Nanobody variants against a Roadblock/LAMTOR2 protein

The nanobody covered a largely helical surface near the C-terminus of a Roadblock/LAMTOR2 domain-containing protein from Nitrosopumilus, along with neighbouring loops. All structures and outcomes here came from computation, and no affinity was measured.

Target sequence: MEVKQMCLYDEICKKMSNLPGINFAVMINNRGRKISECKSRSIPLETDEKKLEMLFMETTLDMSMRKEFDNSFGKISAIVSFRENTTMITIPHQEDLMLLSVEPGFDHNKIVQTAYGYLTTRLQEKSLIEIPQVA

Starting nanobody: QLQLVESGGGLVQAGGSMRLSCAASGTINNYVMGWHRQAPGKQRELVAKILGLAEIYDDSVKGRFTISRDNTKNTVYLQMNSLKVEDTAVYYCAAARVVRDEFTYWGQGTQVTVSS

This is the structural model for those sequences.
Amino acid sequence: MEVKQMCLYDEICKKMSNLPGINFAVMINNRGRKISECKSRSIPLETDEKKLEMLFMETTLDMSMRKEFDNSFGKISAIVSFRENTTMITIPHQEDLMLLSVEPGFDHNKIVQTAYGYLTTRLQEKSLIEIPQVA
Amino acid sequence: QLQLVESGGGLVQAGGSMRLSCAASGTINNYVMGWHRQAPGKQRELVAKILGLAEIYDDSVKGRFTISRDNTKNTVYLQMNSLKVEDTAVYYCAAARVVRDEFTYWGQGTQVTVSS
């Protein structure tokens, strides 16, 4: 993991955690390990460290299993779980995942769009490499 | 296949303002929309992008340029204020599907020339 990638994720998680209704934002690698975390408040999602590790591992495995159908249905843009006390949102980015905890009743579609707005900051680097010649 | 057409470019004096428009041939709701520019002899660079509540600007244009979108008209705008000679470039509208790691749809570009 490049230092620039980790700094970008930290900034994005901070921006997401400041949005109305978001309790926390975390980036998780493809092995279920936390890379970056920001909370909107001091209250943690879960104080039991083993339960948090299980949540992150289950989130990673769930996304990995669902990618089996990418050739049939296209890539997954988000997974949303509507729970009694929270809405959990998982957003893939490269090999990593963003996991969000959101108060019920907030606009999850707007939140997903906003997350992608921040996450696509690396698109310009590839575009610069492939600049076409002007006739 | 999403087609993008820029308009609004031209000649403007330094300190002036200009508004670029980008009309899309279809729904842009779930696309990251962006403006890029390419000055003579330079690489194309991202100027601004927008999706949802996220508005990201290059440091050289923060406070001077504003990106916006109207999803009901499938149109994206770039309001450029306090223009400088250094802003002279061809400006391109671009779109990216959120699950792709690149802008894949590009307009033909519109020239913006800022004279001193």

Residues are numbered sequentially along each chain, without an antibody numbering scheme. Each design was built on and compared with the current lead, initially the starting nanobody.

The first design made the change G52L in CDR2, where glycine had only grazed target K110, Q113 and T114. The complex was predicted to form far less readily. No reliable pose emerged, so it could only be guessed that leucine crowded the helix or strained the loop. G52 stayed.

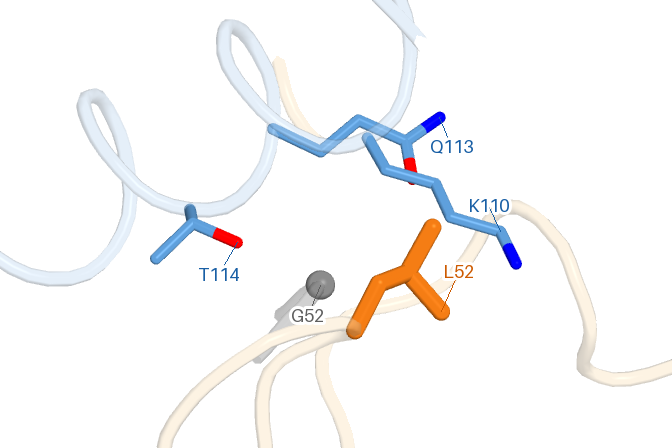
G52L beside target K110, Q113 and T114, with the old side chain gray, the new one orange and target residues blue. Only one of the repeated predictions is pictured each time, with dashes for its possible hydrogen bonds; the text goes by what most predictions agree on, which may be fewer bonds.

In CDR3, D101E lengthened an aspartate that rested against target L123. The modelled interaction was disfavoured, and the change was dropped. In a shifted pose, glutamate hydrogen-bonded to target H93 and touched T120. Its extra reach may have drawn the binder into a poorer arrangement.

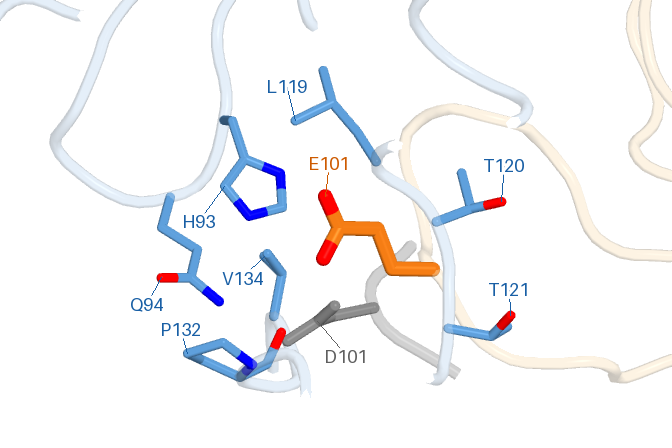
D101E with target residues including H93, T120 and P132.

The next design paired A96V with V99L in CDR3. A96 had brushed target L123, and V99 had lain against target S77. Predicted binding improved greatly, making this the current lead. V96 packed against target L123, while L99 reached Y116 as well as S77. The pose moved, bringing binder H36 onto L123 and costing binder N29 and N30 their hydrogen bonds to target Q113. Better hydrophobic packing probably outweighed that loss, although this design alone could not apportion the credit.

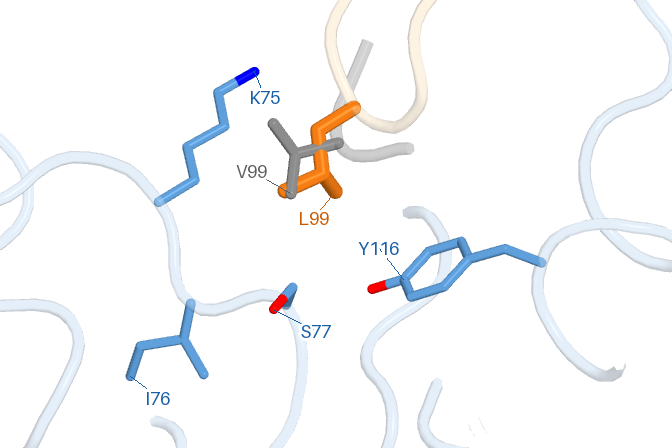
V99L with target K75, I76, S77 and Y116.

A95L enlarged a CDR3 alanine that had no lasting contact with the target. The complex was expected to form far less readily, so A95 remained. Leucine found no steady partner either, but the pose shifted and binder W106 met target I131. The contacts did not explain the loss.

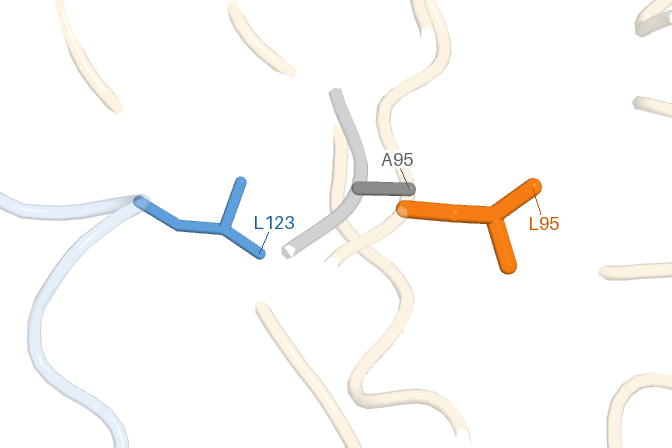
A95L with target L123.

G52Y placed an aromatic ring at the glycine that skimmed target K110, Q113 and T114. The computed interaction was strongly disfavoured, and glycine was retained. Tyrosine leaned on K110 and Q113 and hydrogen-bonded to the latter, but the binder moved, and its V32 and K49 lost contacts with target T120. Together with the leucine result, this suggested that the loop could not accept bulk here and stay seated.

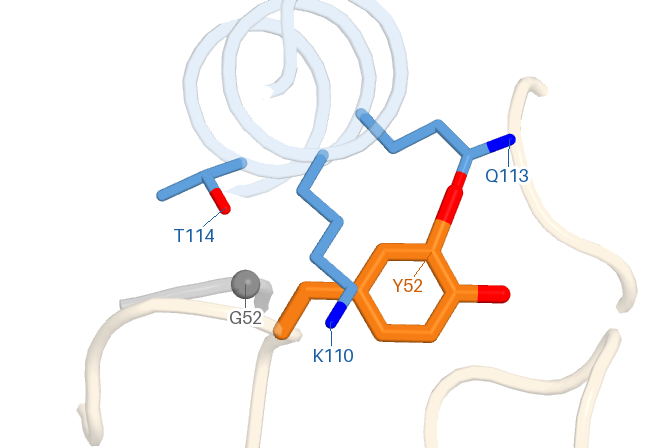
G52Y with target K110, Q113 and T114.

E102N removed the charge from a CDR3 residue lightly touching target R122. Predicted binding improved, and this design became the current lead. Asparagine touched R122 just as lightly, while binder K49 gained a hydrogen bond to target Q124. E102 had been near target E130 in the starting complex, so reduced repulsion was one possible reason.

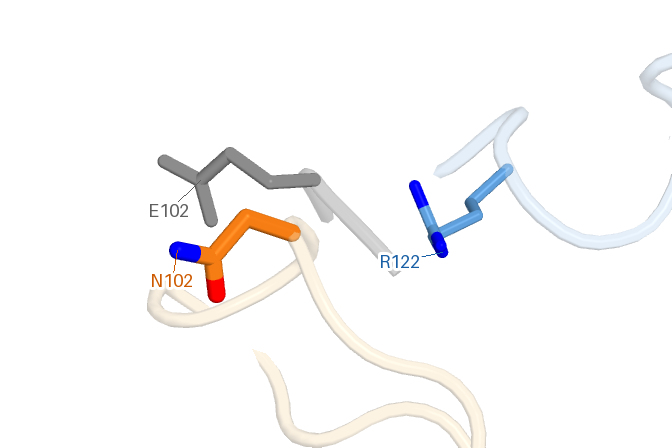
E102N with target R122.

L99Y replaced the leucine lying across target K75, S77 and Y116. The complex was predicted to form less readily, and leucine stayed. Tyrosine kept S77 and Y116 but no longer packed against K75, and the bond from binder K49 to target Q124 disappeared. The larger, more polar ring perhaps fitted this patch less well.

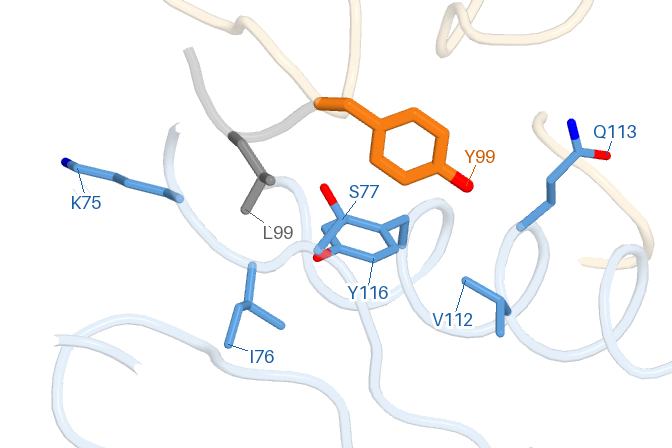
L99Y with target residues including K75, S77 and Y116.

K49Q altered a CDR2 lysine that touched target L123 and hydrogen-bonded to Q124 and the backbones of G117 and T120. The modelled interaction was favoured, and the design took over as the current lead. Glutamine gave up the T120 bond, kept the other contacts and added packing against Q124, while binder A94 reached target L123. A neutral amide was probably easier than a charge to bury beside that leucine.

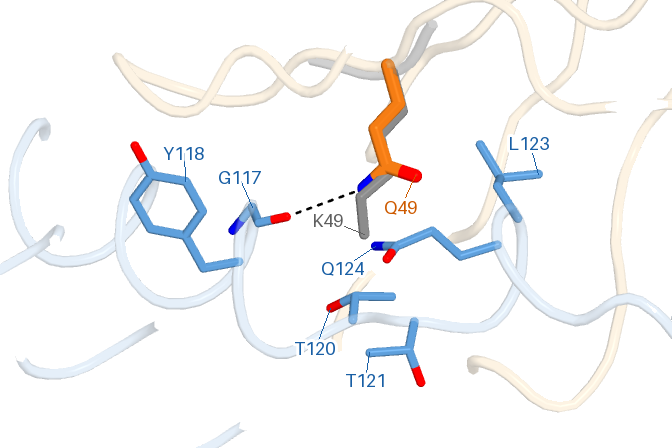
K49Q with target residues including G117, T120, L123 and Q124.

V96A restored alanine where valine pressed against target R122 and L123. Predicted binding deteriorated sharply, so valine was kept. Alanine merely brushed R122, and in the altered pose binder H36 left target L123 and binder V32 left target T120. Valine's two extra carbons apparently supported a whole cluster of contacts.

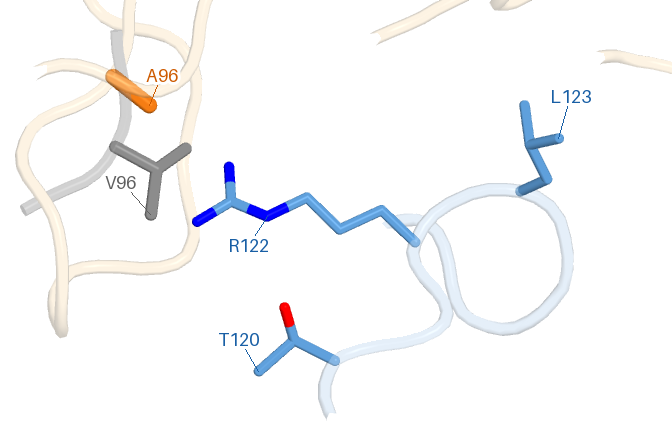
V96A with target T120, R122 and L123.

Another design combined I56S and D101Q. In CDR2, I56 had rested on target Y118, while D101 by then only grazed target T120 and R122. The complex was expected to form far less readily, and neither change was carried forward. No dependable pose was obtained. Losing the hydrophobic partner of Y118 was a plausible cause, but the two effects could not be separated.

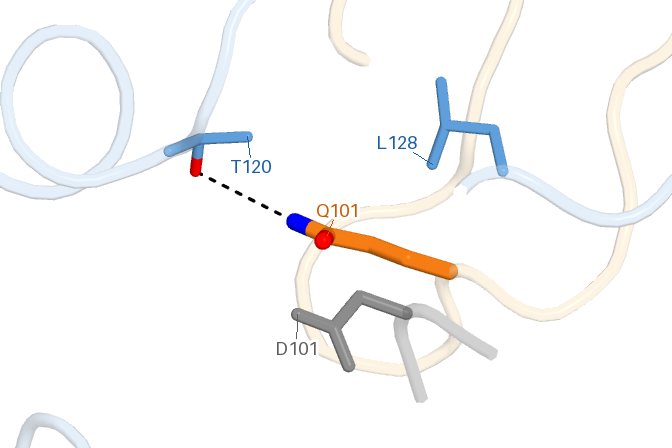
D101Q with target T120 and L128.

L99V shortened the leucine contacting target K75, S77 and Y116. The computed interaction was essentially unaffected, and the current lead kept L99. Valine reached the same residues, so either aliphatic side chain seemed adequate. With the V96A result, this pointed to A96V as the main contributor in the earlier pair.

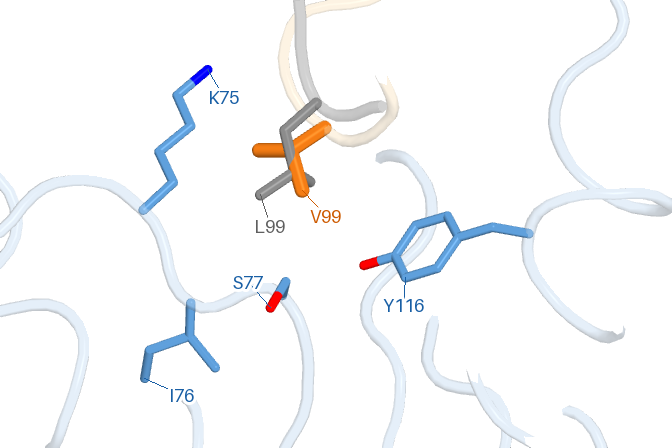
L99V with target K75, I76, S77 and Y116.

L51F exchanged a CDR2 leucine that sat against target Q113, Y116 and G117. Predicted binding held about steady, and L51 stayed. Phenylalanine covered the same patch, although binder Q49 lost its hydrogen bond to target Q124 and binder A94 slipped off target L123. The site appeared to accommodate either hydrophobic shape.

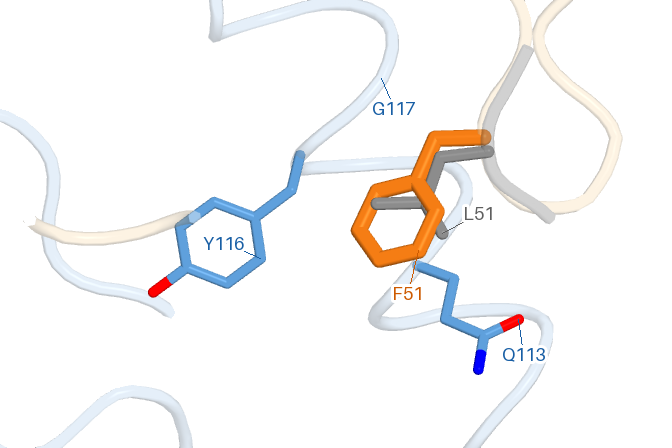
L51F with target Q113, Y116 and G117.

A54L enlarged a CDR2 alanine nestled against target T114, G117 and Y118. The modelled complex formed far less readily, and alanine was retained. Leucine kept those partners and reached target L123, but the pose shifted, parting binder H36 from L123 and binder V32 from target T120. Despite new contacts elsewhere, leucine probably acted as a wedge where a methyl group had allowed close approach to the helix.

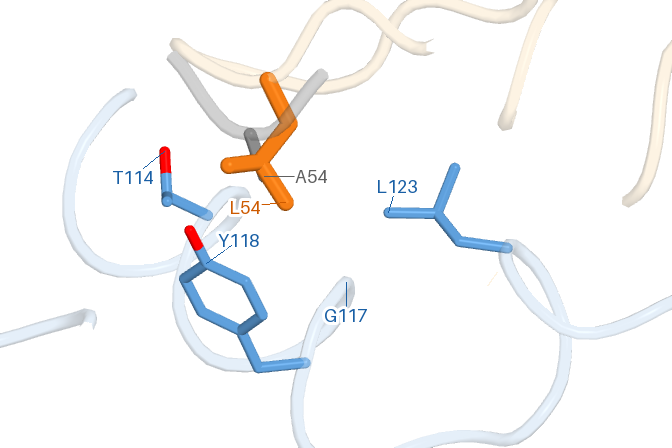
A54L with target T114, G117, Y118 and L123.

V96D put a negative charge in place of the valine against target R122 and L123. The predicted interaction was strongly disfavoured, leaving the current lead unchanged. Aspartate formed a salt bridge with R122, but packing against L123 vanished, and binder H36 and V32 lost their contacts as the pose moved. As with alanine, the likely cost was the missing hydrophobic support for L123.

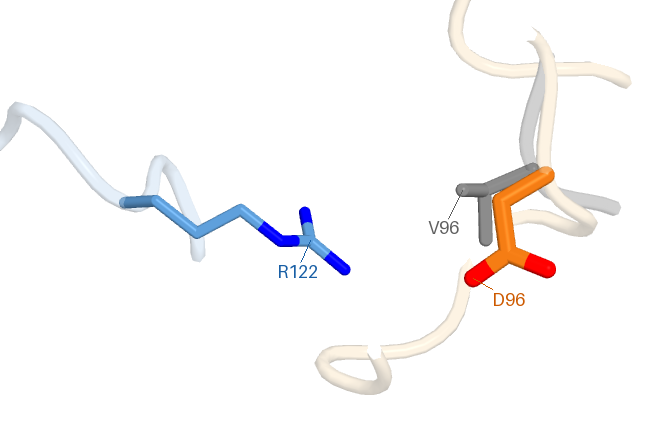
V96D with target R122, the old binder overlaid on the new pose.

G34K introduced a long, charged side chain at a CDR1 glycine faintly touching target L123. Computed binding deteriorated greatly, and glycine stayed. Lysine only skimmed target Q124 and L128, and the shifted pose separated binder H36 from target L123 and binder L46 from Q124. Glycine may have left room that L123 needed.

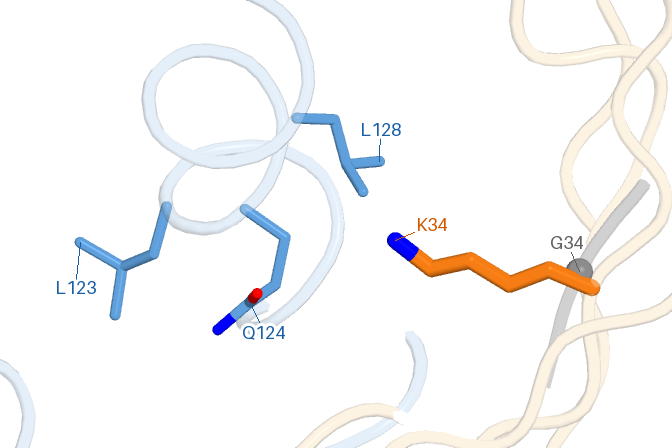
G34K with target L123, Q124 and L128.

The best design overall carried K49Q, A96V, V99L and E102N. It was predicted to bind far better than the start, with a confidently modelled interface.

Final nanobody: QLQLVESGGGLVQAGGSMRLSCAASGTINNYVMGWHRQAPGKQRELVAQILGLAEIYDDSVKGRFTISRDNTKNTVYLQMNSLKVEDTAVYYCAAVRVLRDNFTYWGQGTQVTVSS

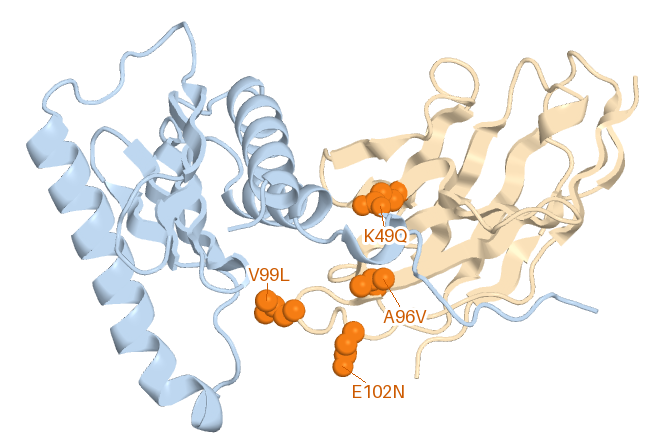
The whole final complex, with the target pale blue, the binder pale orange and side chains differing from the start as orange spheres.

The predictions favoured a binder that surrounded target L123 with H36, Q49, A94 and V96 while holding V32 against target T120. Binder L51, L53, A54 and I56 covered the target helix from K110 to Y118, and binder V98 and L99 met target Y116. On the nanobody, the preferred side chains were a compact hydrophobic valine at 96, neutral amides at 49 and 102, leucine or valine at 99, and leucine or phenylalanine at 51. The predictions argued against bulk at G34, G52, A54 and A95, alanine or aspartate at 96, tyrosine at 99, glutamate at 101, and I56S combined with D101Q. Preserving the close fit around target T120 and L123 appeared to matter more than adding a hydrogen bond or salt bridge.